# Substitutions in a minibinder against an HPF/RaiA family protein

A tryptophan stood out from a helix at the binding site, beside a patch of leucine, alanine and methionine bordered by arginines. The target was an HPF/RaiA family ribosome-associated protein from unclassified Burkholderiales, and the binder was a three-helix design of 63 residues. All structures, and all verdicts on binding, were computed rather than measured.

Target sequence: MQVHFKPRHPQAADLRDLTERRVRFALRRLGWLVPRAEVQMSDVNGPRGGLDKRCQVELRTDGAGSVVVASVASDWRSALDNALARAARVLMRLWRRGNDSRRMRQRLINHDC

Starting design, the first running best: SYEEALEEFERRIESDEGLRIVARNAPRYLAFFRELYRRGKISEREYKKYSGYVDLAVILFGQ

A model of the two together, with the target as the first chain:
């Protein structure tokens, strides 16, 4: 799986290795579905009180287009982890649609009795 | 049978409660799917699929 990091803020640039390792590990068994991930980190002008670190994750799926999610948190690691959790839910929704079709097809095949 | 266990797993990944169970038991699920693959009961594609669902559950609920 290819992971591309795009720091949009100088303070985020030092997080490249950590970010790429975290994403590669979290998705390590999903490279057959997600050959490429892009991570963008930026600082947004949020309310005072610390929700100002934004992480966007784009997952390119094999043959199914892209999943794009984002999260904002008080630190870069939390923003990344939350964005990955959002991405995981989208991937599960895509898989659930495929599983539902396969279950329907298997049931129809078994109607020969 | 292993077929019934696979159907139960597929039901568990359809709900947050089931995903929490999968996340809490991730090593057991991974070992189970690895053994099925080793025994030729599931294909490499099926093994990657099931193992991928376990990893997604851990991302969502694995703390």
């Amino acid at each position: 799986m290819q992971v591309h990091f795009k720091p949009r803020h100088p303070q985020a640039a030092d997080l490249r290795d950590l970010t790429e390792r975290r994403v590669r590990f979290a998705l390590r068994r999903l490279g057959w579905l997600v050959p490429r991930a892009e991570v963008q980190m930026s600082d947004v002008n949020g309310p005072r009180g610390g929700l100002d670190k934004r992480c966007q994750v784009e997952l390119r799926t094999d043959g199914a287009g892209s999943v794009v999610v984002a999260s904002v948190a008080s630190d870069w690691r939390s923003a990344l982890d939350n964005a990955l959790a959002r991405a995981a839910r989208v991937l599960m929704r895509l898989w659930r649609r495929g599983n539902d079709s396969r279950r329907m097809r298997q049931r129809l095949i078994n109607h020969d009795c | 049978s292993y077929e019934e266990a696979l159907e139960e797993f597929e039901r568990r990944i359809e709900s947050d409660e089931g995903l929490r169970i999968v996340a809490r038991n991730a090593p057991r699920y991974l070992a189970f799917f690895r053994e099925l693959y080793r025994r030729g009961k599931i294909s490499e594609r099926e093994y990657k699929k099931y193992s991928g669902y376990v990893d997604l559950a851990v991302i969502l609920f694995g703390q």

## L56F

Binder L56, in helix 3, lay against target L30, A88, L91 and M92. With L56F, the predicted association with the target deteriorated. The phenylalanine kept those partners and reached target W95, but binder I59 lost contact with target A88. The larger ring may have propped the helix away from the patch.

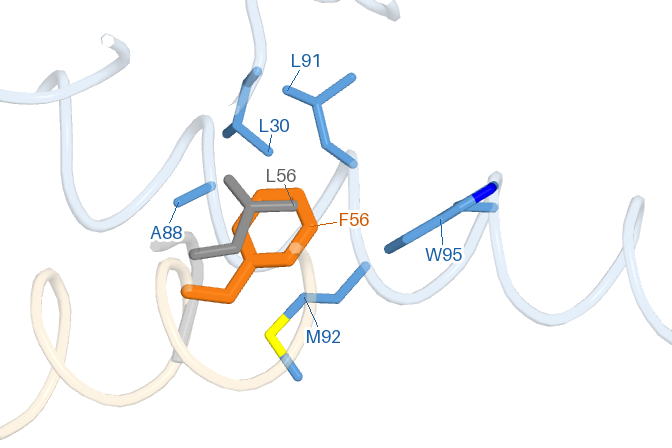
L56F among target L30, A88, L91, M92 and W95, with the old side chain gray, the new one orange and target residues blue. Only one of the repeated predictions is pictured each time, with dashes for its possible hydrogen bonds; the text goes by what most predictions agree on, which may be fewer bonds.

## R39K + L56F + G62D

This candidate combined the substitution at binder L56 with changes to R39 in helix 2 and G62 in the terminal loop, neither of which had a steady partner. Were the binder to take on R39K + L56F + G62D, the expected result would be a loss of binding. K39 and D62 stayed free. F56 again reached target W95, while binder K49, I59 and L60 lost target W32, A88 and M92, respectively. L56F was the likely cause, having been unfavorable alone.

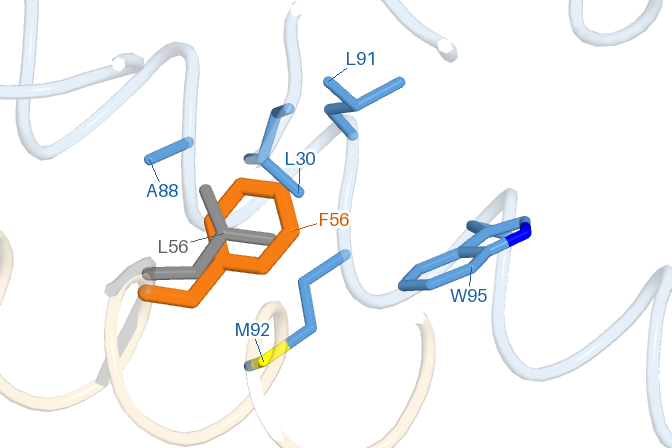
L56F in this candidate, with target L30, A88, L91, M92 and W95.

## D55H

Binder D55, in helix 3, formed salt bridges with target R28 and R29. The D55H variant, modelled with the target, was seemingly a weaker binder. It could not be placed reliably, so its contacts were unknown. Losing the negative charge may have removed an anchor that this version of the binder needed.

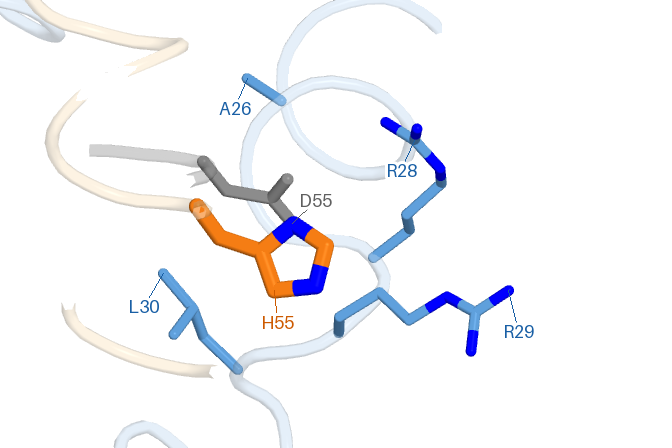
D55H beside target A26, R28, R29 and L30.

## K49Y + S51A + L56Y

Along binder helix 3, K49 rested on target W32 and W95, S51 grazed target R29, and L56 filled the hydrophobic patch. With K49Y + S51A + L56Y, predicted binding weakened sharply. No trustworthy complex emerged, and the substitutions could not be separated. A tyrosine at 56 would plausibly crowd the patch and bury a polar hydroxyl.

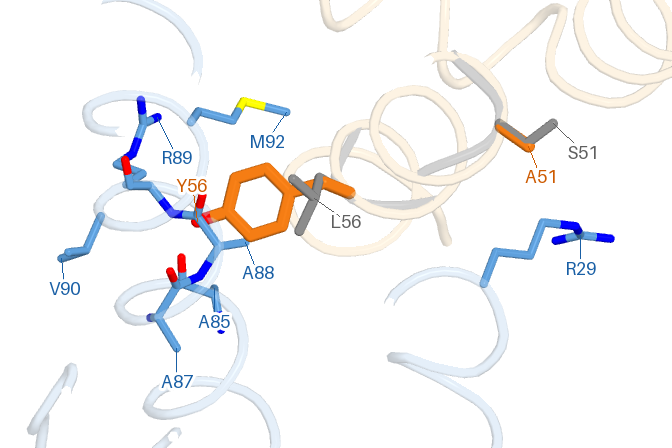
L56Y and S51A laid onto the earlier design's pose, near target R29, A88, R89 and M92.

## G62D

Binder G62, near the chain's end, had no lasting contact with the target. In predicted binding, G62D against the running best was about a tie. The aspartate found no partner either, which probably explained the tolerance, although binder I13 gained a backbone hydrogen bond to target R96. The starting design stayed in place.

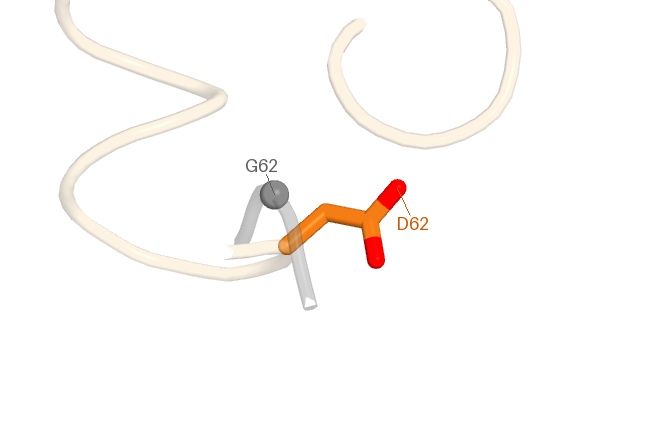
G62D, with no target residue close enough to be drawn.

## I59V

Binder I59, late in helix 3, nestled against target A26, L84 and A88. I59V left the modelled binder about as sticky toward the target as before, and was not kept. Valine reached the same residues, suggesting that a slightly shorter branched side chain could serve here.

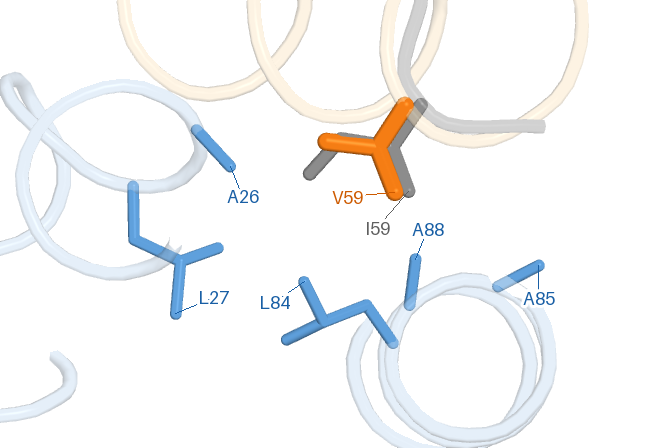
I59V among target A26, L27, L84, A85 and A88.

## G52K

Binder G52, in helix 3, only brushed target R29 and L30. With G52K, the computed association deteriorated greatly. The binding arrangement became uncertain. Glycine probably allowed a close approach to the target's loop, whereas lysine needed room and brought positive charge toward an arginine.

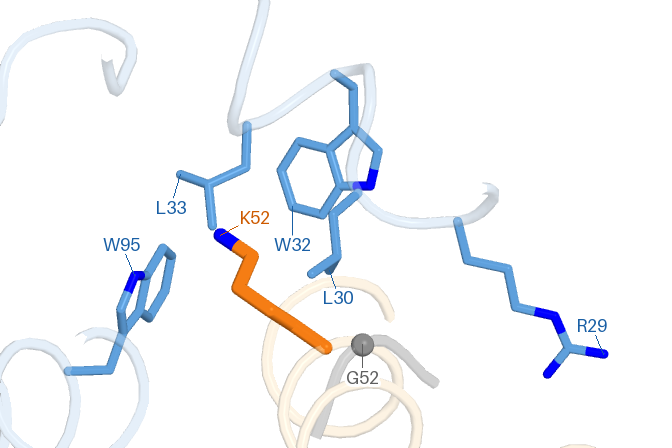
G52K near target R29, L30, W32, L33 and W95.

## E14Y + L56Q + F61N

Binder E14, in helix 1, paired with target R103 while lying near the like-charged target D100. Binder L56 occupied the hydrophobic patch, and F61 skimmed target R89. Adopting E14Y + L56Q + F61N was expected to cause a large loss of binding. No dependable placement was found. Burying a polar glutamine at 56 was a plausible cost, though the other substitutions could have contributed.

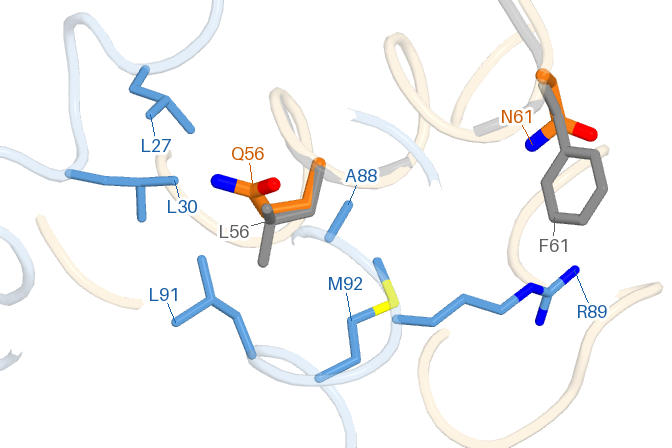
L56Q and F61N laid onto the earlier design's pose, near target L30, A88, R89, L91 and M92.

## K49E

Binder K49 leaned on target W32 and W95. Modelled in the complex, the K49E variant seemed to bind much as the running best did. Glutamate kept both tryptophans and added a hydrogen bond to target W95 and a salt bridge with target R102, while binder L60 lost target M92. Gains and losses may have cancelled, and the substitution was not carried forward.

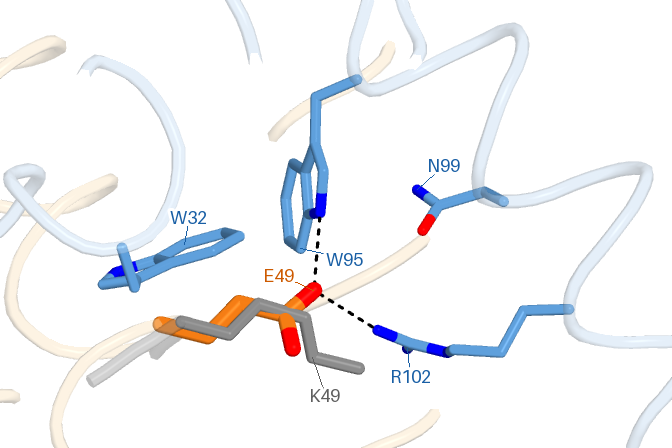
K49E with target W32, W95, N99 and R102.

## R45Q

Binder R45, early in helix 3, had no settled partner on the target. With R45Q, predicted binding held roughly steady. Glutamine was equally unengaged, so the charge here seemed to matter little. The starting design remained the running best.

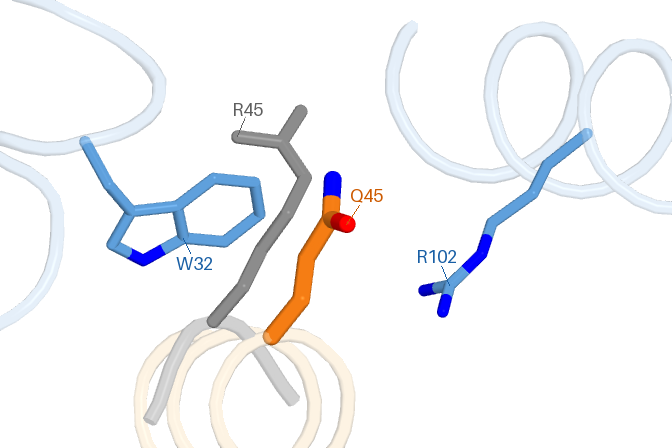
R45Q near target W32 and R102.

## L19H + D55H + L60I

Binder L19, in helix 2, touched target M92. In binder helix 3, D55 paired with target R28 and R29, and L60 covered target A85, A88, R89 and M92. Between L19H + D55H + L60I and the running best, the predicted advantage went to the variant by a wide margin, and it became the new running best.

The binder shifted on the target. H19 kept target M92, H55 traded the salt bridges for packing against target R29 and L30, and I60 retained only target A88 and R89. Binder I13 now met target R96, K49 moved from target W32 to N99, and R45 came near the like-charged target R102. Since D55H alone had been unfavorable, histidine perhaps suited only the shifted arrangement. No single substitution could be credited.

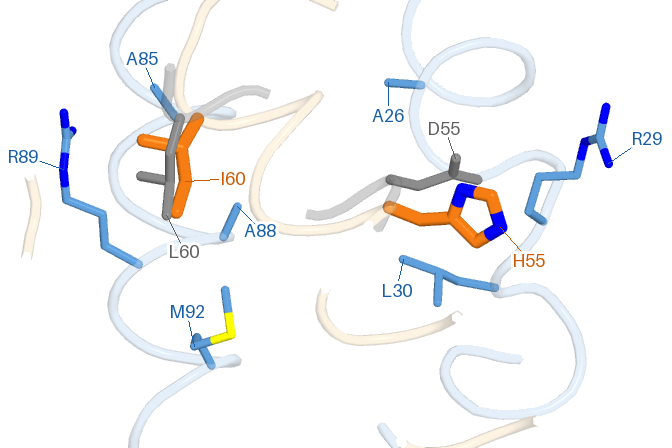
L60I and D55H with target A26, R29, L30, A85, A88, R89 and M92.

## H19R

The newly introduced binder H19 rested on target M92. H19R rendered the binder stickier toward the target in the prediction, and was carried forward into the running best. Arginine kept target M92 despite approaching the positive target R89. Binder E10 gained a salt bridge and a backbone hydrogen bond with target R96, while Y53 lost target M92. The local contacts did not explain the gain, which may have come from better seating of helix 1.

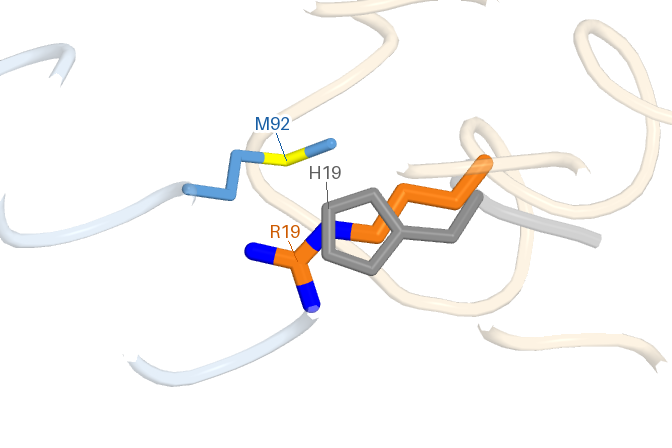
H19R against target M92.

## Y53M + L56M + I60L

Binder Y53 lay against target W95 and R96 and hydrogen-bonded to target N99. Binder L56 now touched target W95 as well as its original partners, and I60 met target A88 and R89. With Y53M + L56M + I60L, the modelled association deteriorated severely. The complex could not be predicted with confidence. The side chains stayed hydrophobic, so shape or the missing tyrosine hydroxyl may have mattered, but no substitution was isolated.

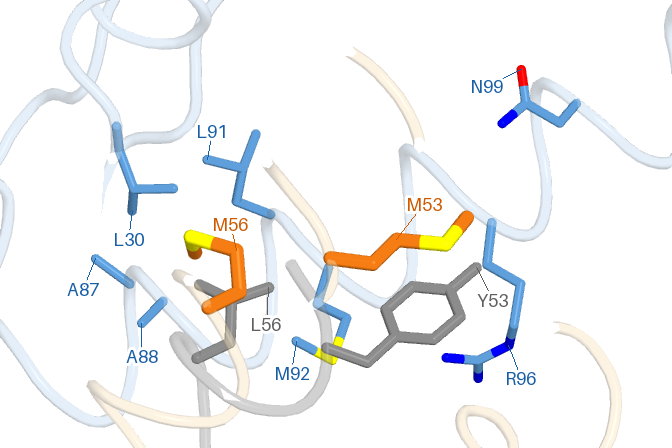
L56M and Y53M near target L30, A88, L91, M92, R96 and N99.

## I13K

Binder I13, in helix 1, sat against target R96. Were the binder to take on I13K, the predicted result would be a major loss of binding. Its position on the target became doubtful. Lysine probably replaced a nonpolar support for the arginine with a repelling charge.

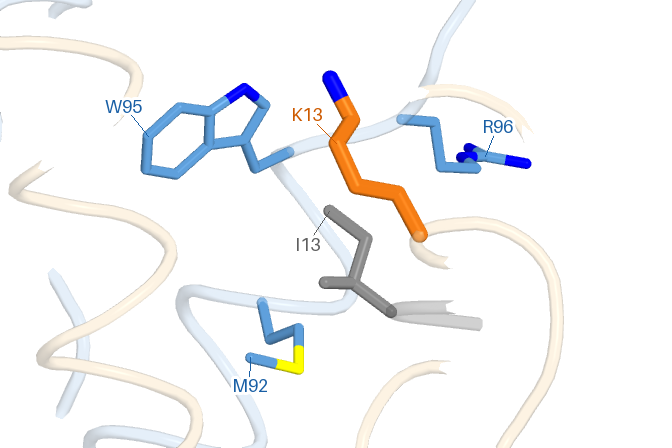
I13K beside target M92, W95 and R96.

## E10Q + I59V + F61Y

Binder E10 formed salt bridges with target R96 and R103 and a backbone hydrogen bond with R96. Binder I59 touched target A26, L84 and A88, and F61 grazed target R89. The modelled E10Q + I59V + F61Y variant appeared to be a weaker binder. Q10 had only a hydrogen bond to target R103, V59 met target L27 and A88, and Y61 remained marginal. The lost charge was a likely contributor, although I59V had been tolerated alone only on the starting design.

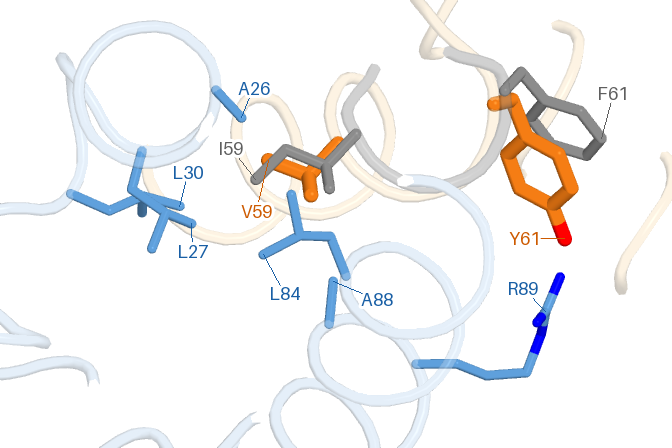
I59V and F61Y with target A26, L27, L30, L84, A88 and R89.

## E10D + Y53W + I59L

Binder E10 held target R96 and R103, Y53 spanned target W95, R96 and N99, and I59 sat by target A26, L84 and A88. With E10D + Y53W + I59L, computed binding weakened greatly. D10 scarcely reached target R96, W53 gained target M92 but lost the hydrogen bond to N99, and L59 lost target A26. Binder K49 also left target N99. Aspartate was perhaps too short for the salt bridges, though any of these changes could have hurt.

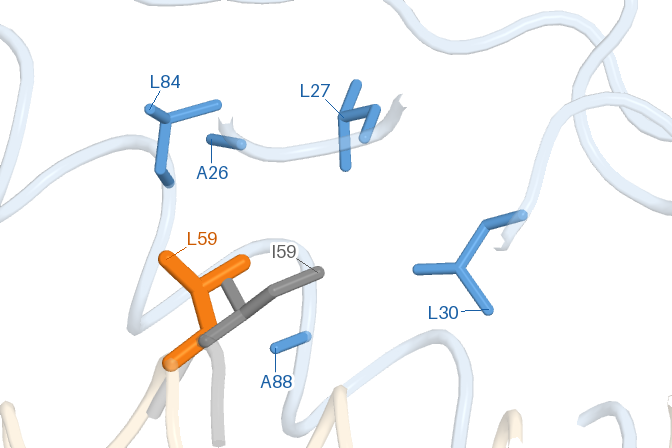
I59L among target A26, L27, L30, L84 and A88.

## I13L

Binder I13 supported target R96. Predicted binding for I13L and the running best was roughly level, so isoleucine stayed. Leucine kept target R96 and added M92, while binder E10 lost its salt bridge with target R103. Unlike lysine, leucine preserved the nonpolar character that this position seemed to need.

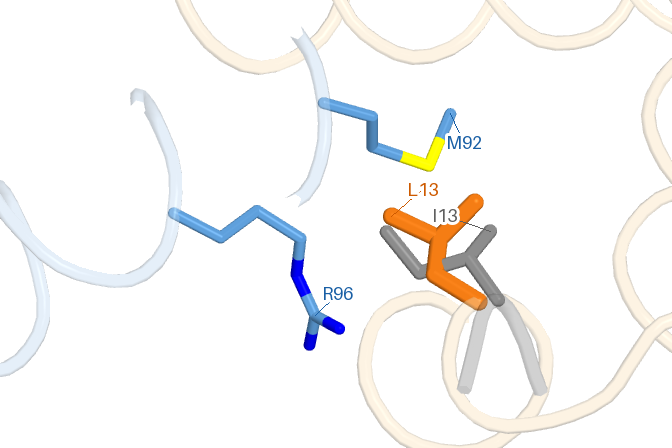
I13L with target M92 and R96.

## K48I + H55W + F61D

In binder helix 3, K48 touched target W32, H55 lay against target R29 and L30, and F61 brushed target R89. K48I + H55W + F61D was predicted to make the binder far less sticky toward the target. I48 kept target W32, W55 held only target R29, and D61 had no steady partner. Binder E14 gained packing with target R96 and Y53 with M92, but E10 lost its bonds to target R96 and R103. The bulky tryptophan may have tilted the binder, or losing F61 may have unsettled its fold.

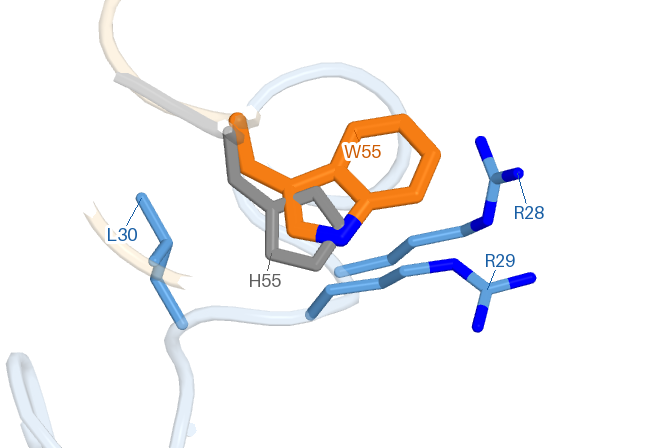
H55W beside target R28, R29 and L30.

## The best design

The best design came from L19H + D55H + L60I followed by H19R. Its interface was modelled with confidence, and its predicted binding was far better than that of the starting design.

Final sequence: SYEEALEEFERRIESDEGRRIVARNAPRYLAFFRELYRRGKISEREYKKYSGYVHLAVIIFGQ

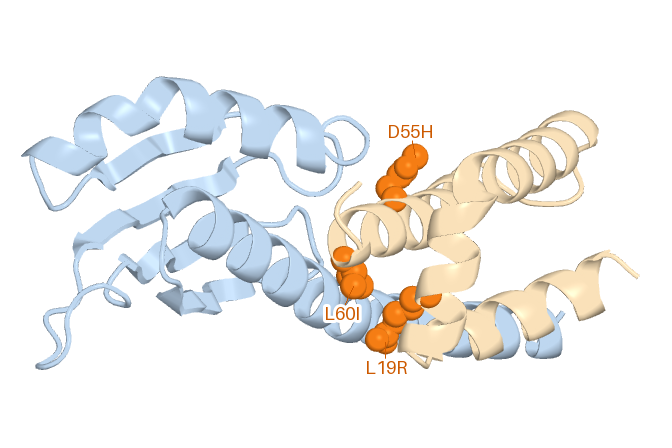
The whole final complex, with the target pale blue, the binder pale orange and the side chains that differ from the start as orange spheres.

## What the target wanted from a binder

The predictions favored aliphatic side chains from binder helix 3 on the hydrophobic patch: leucine at 56 against target L30, A88, L91, M92 and W95, with isoleucines at 59 and 60 around target A88. Beside them, they favored glycine at binder 52 and a tyrosine at 53 that could both lie on target W95 and hydrogen-bond to N99.

Along the positive rim, the favored design placed binder E10 against target R96 and R103, E14 against R96, and D16 against R89, with isoleucine or leucine at binder 13 supporting target R96. Arginine was preferred to histidine at binder 19, over target M92. Histidine at binder 55 was favored only in company with the changes at 19 and 60. Binder 45, 49 and 62 tolerated the single substitutions tried on the starting design.

The clearest things to avoid, by these predictions, were lysine at binder 13 or 52 and phenylalanine at 56. Every other replacement of binder L56, and each replacement of E10 or Y53, was also disfavored, though only ever in combination.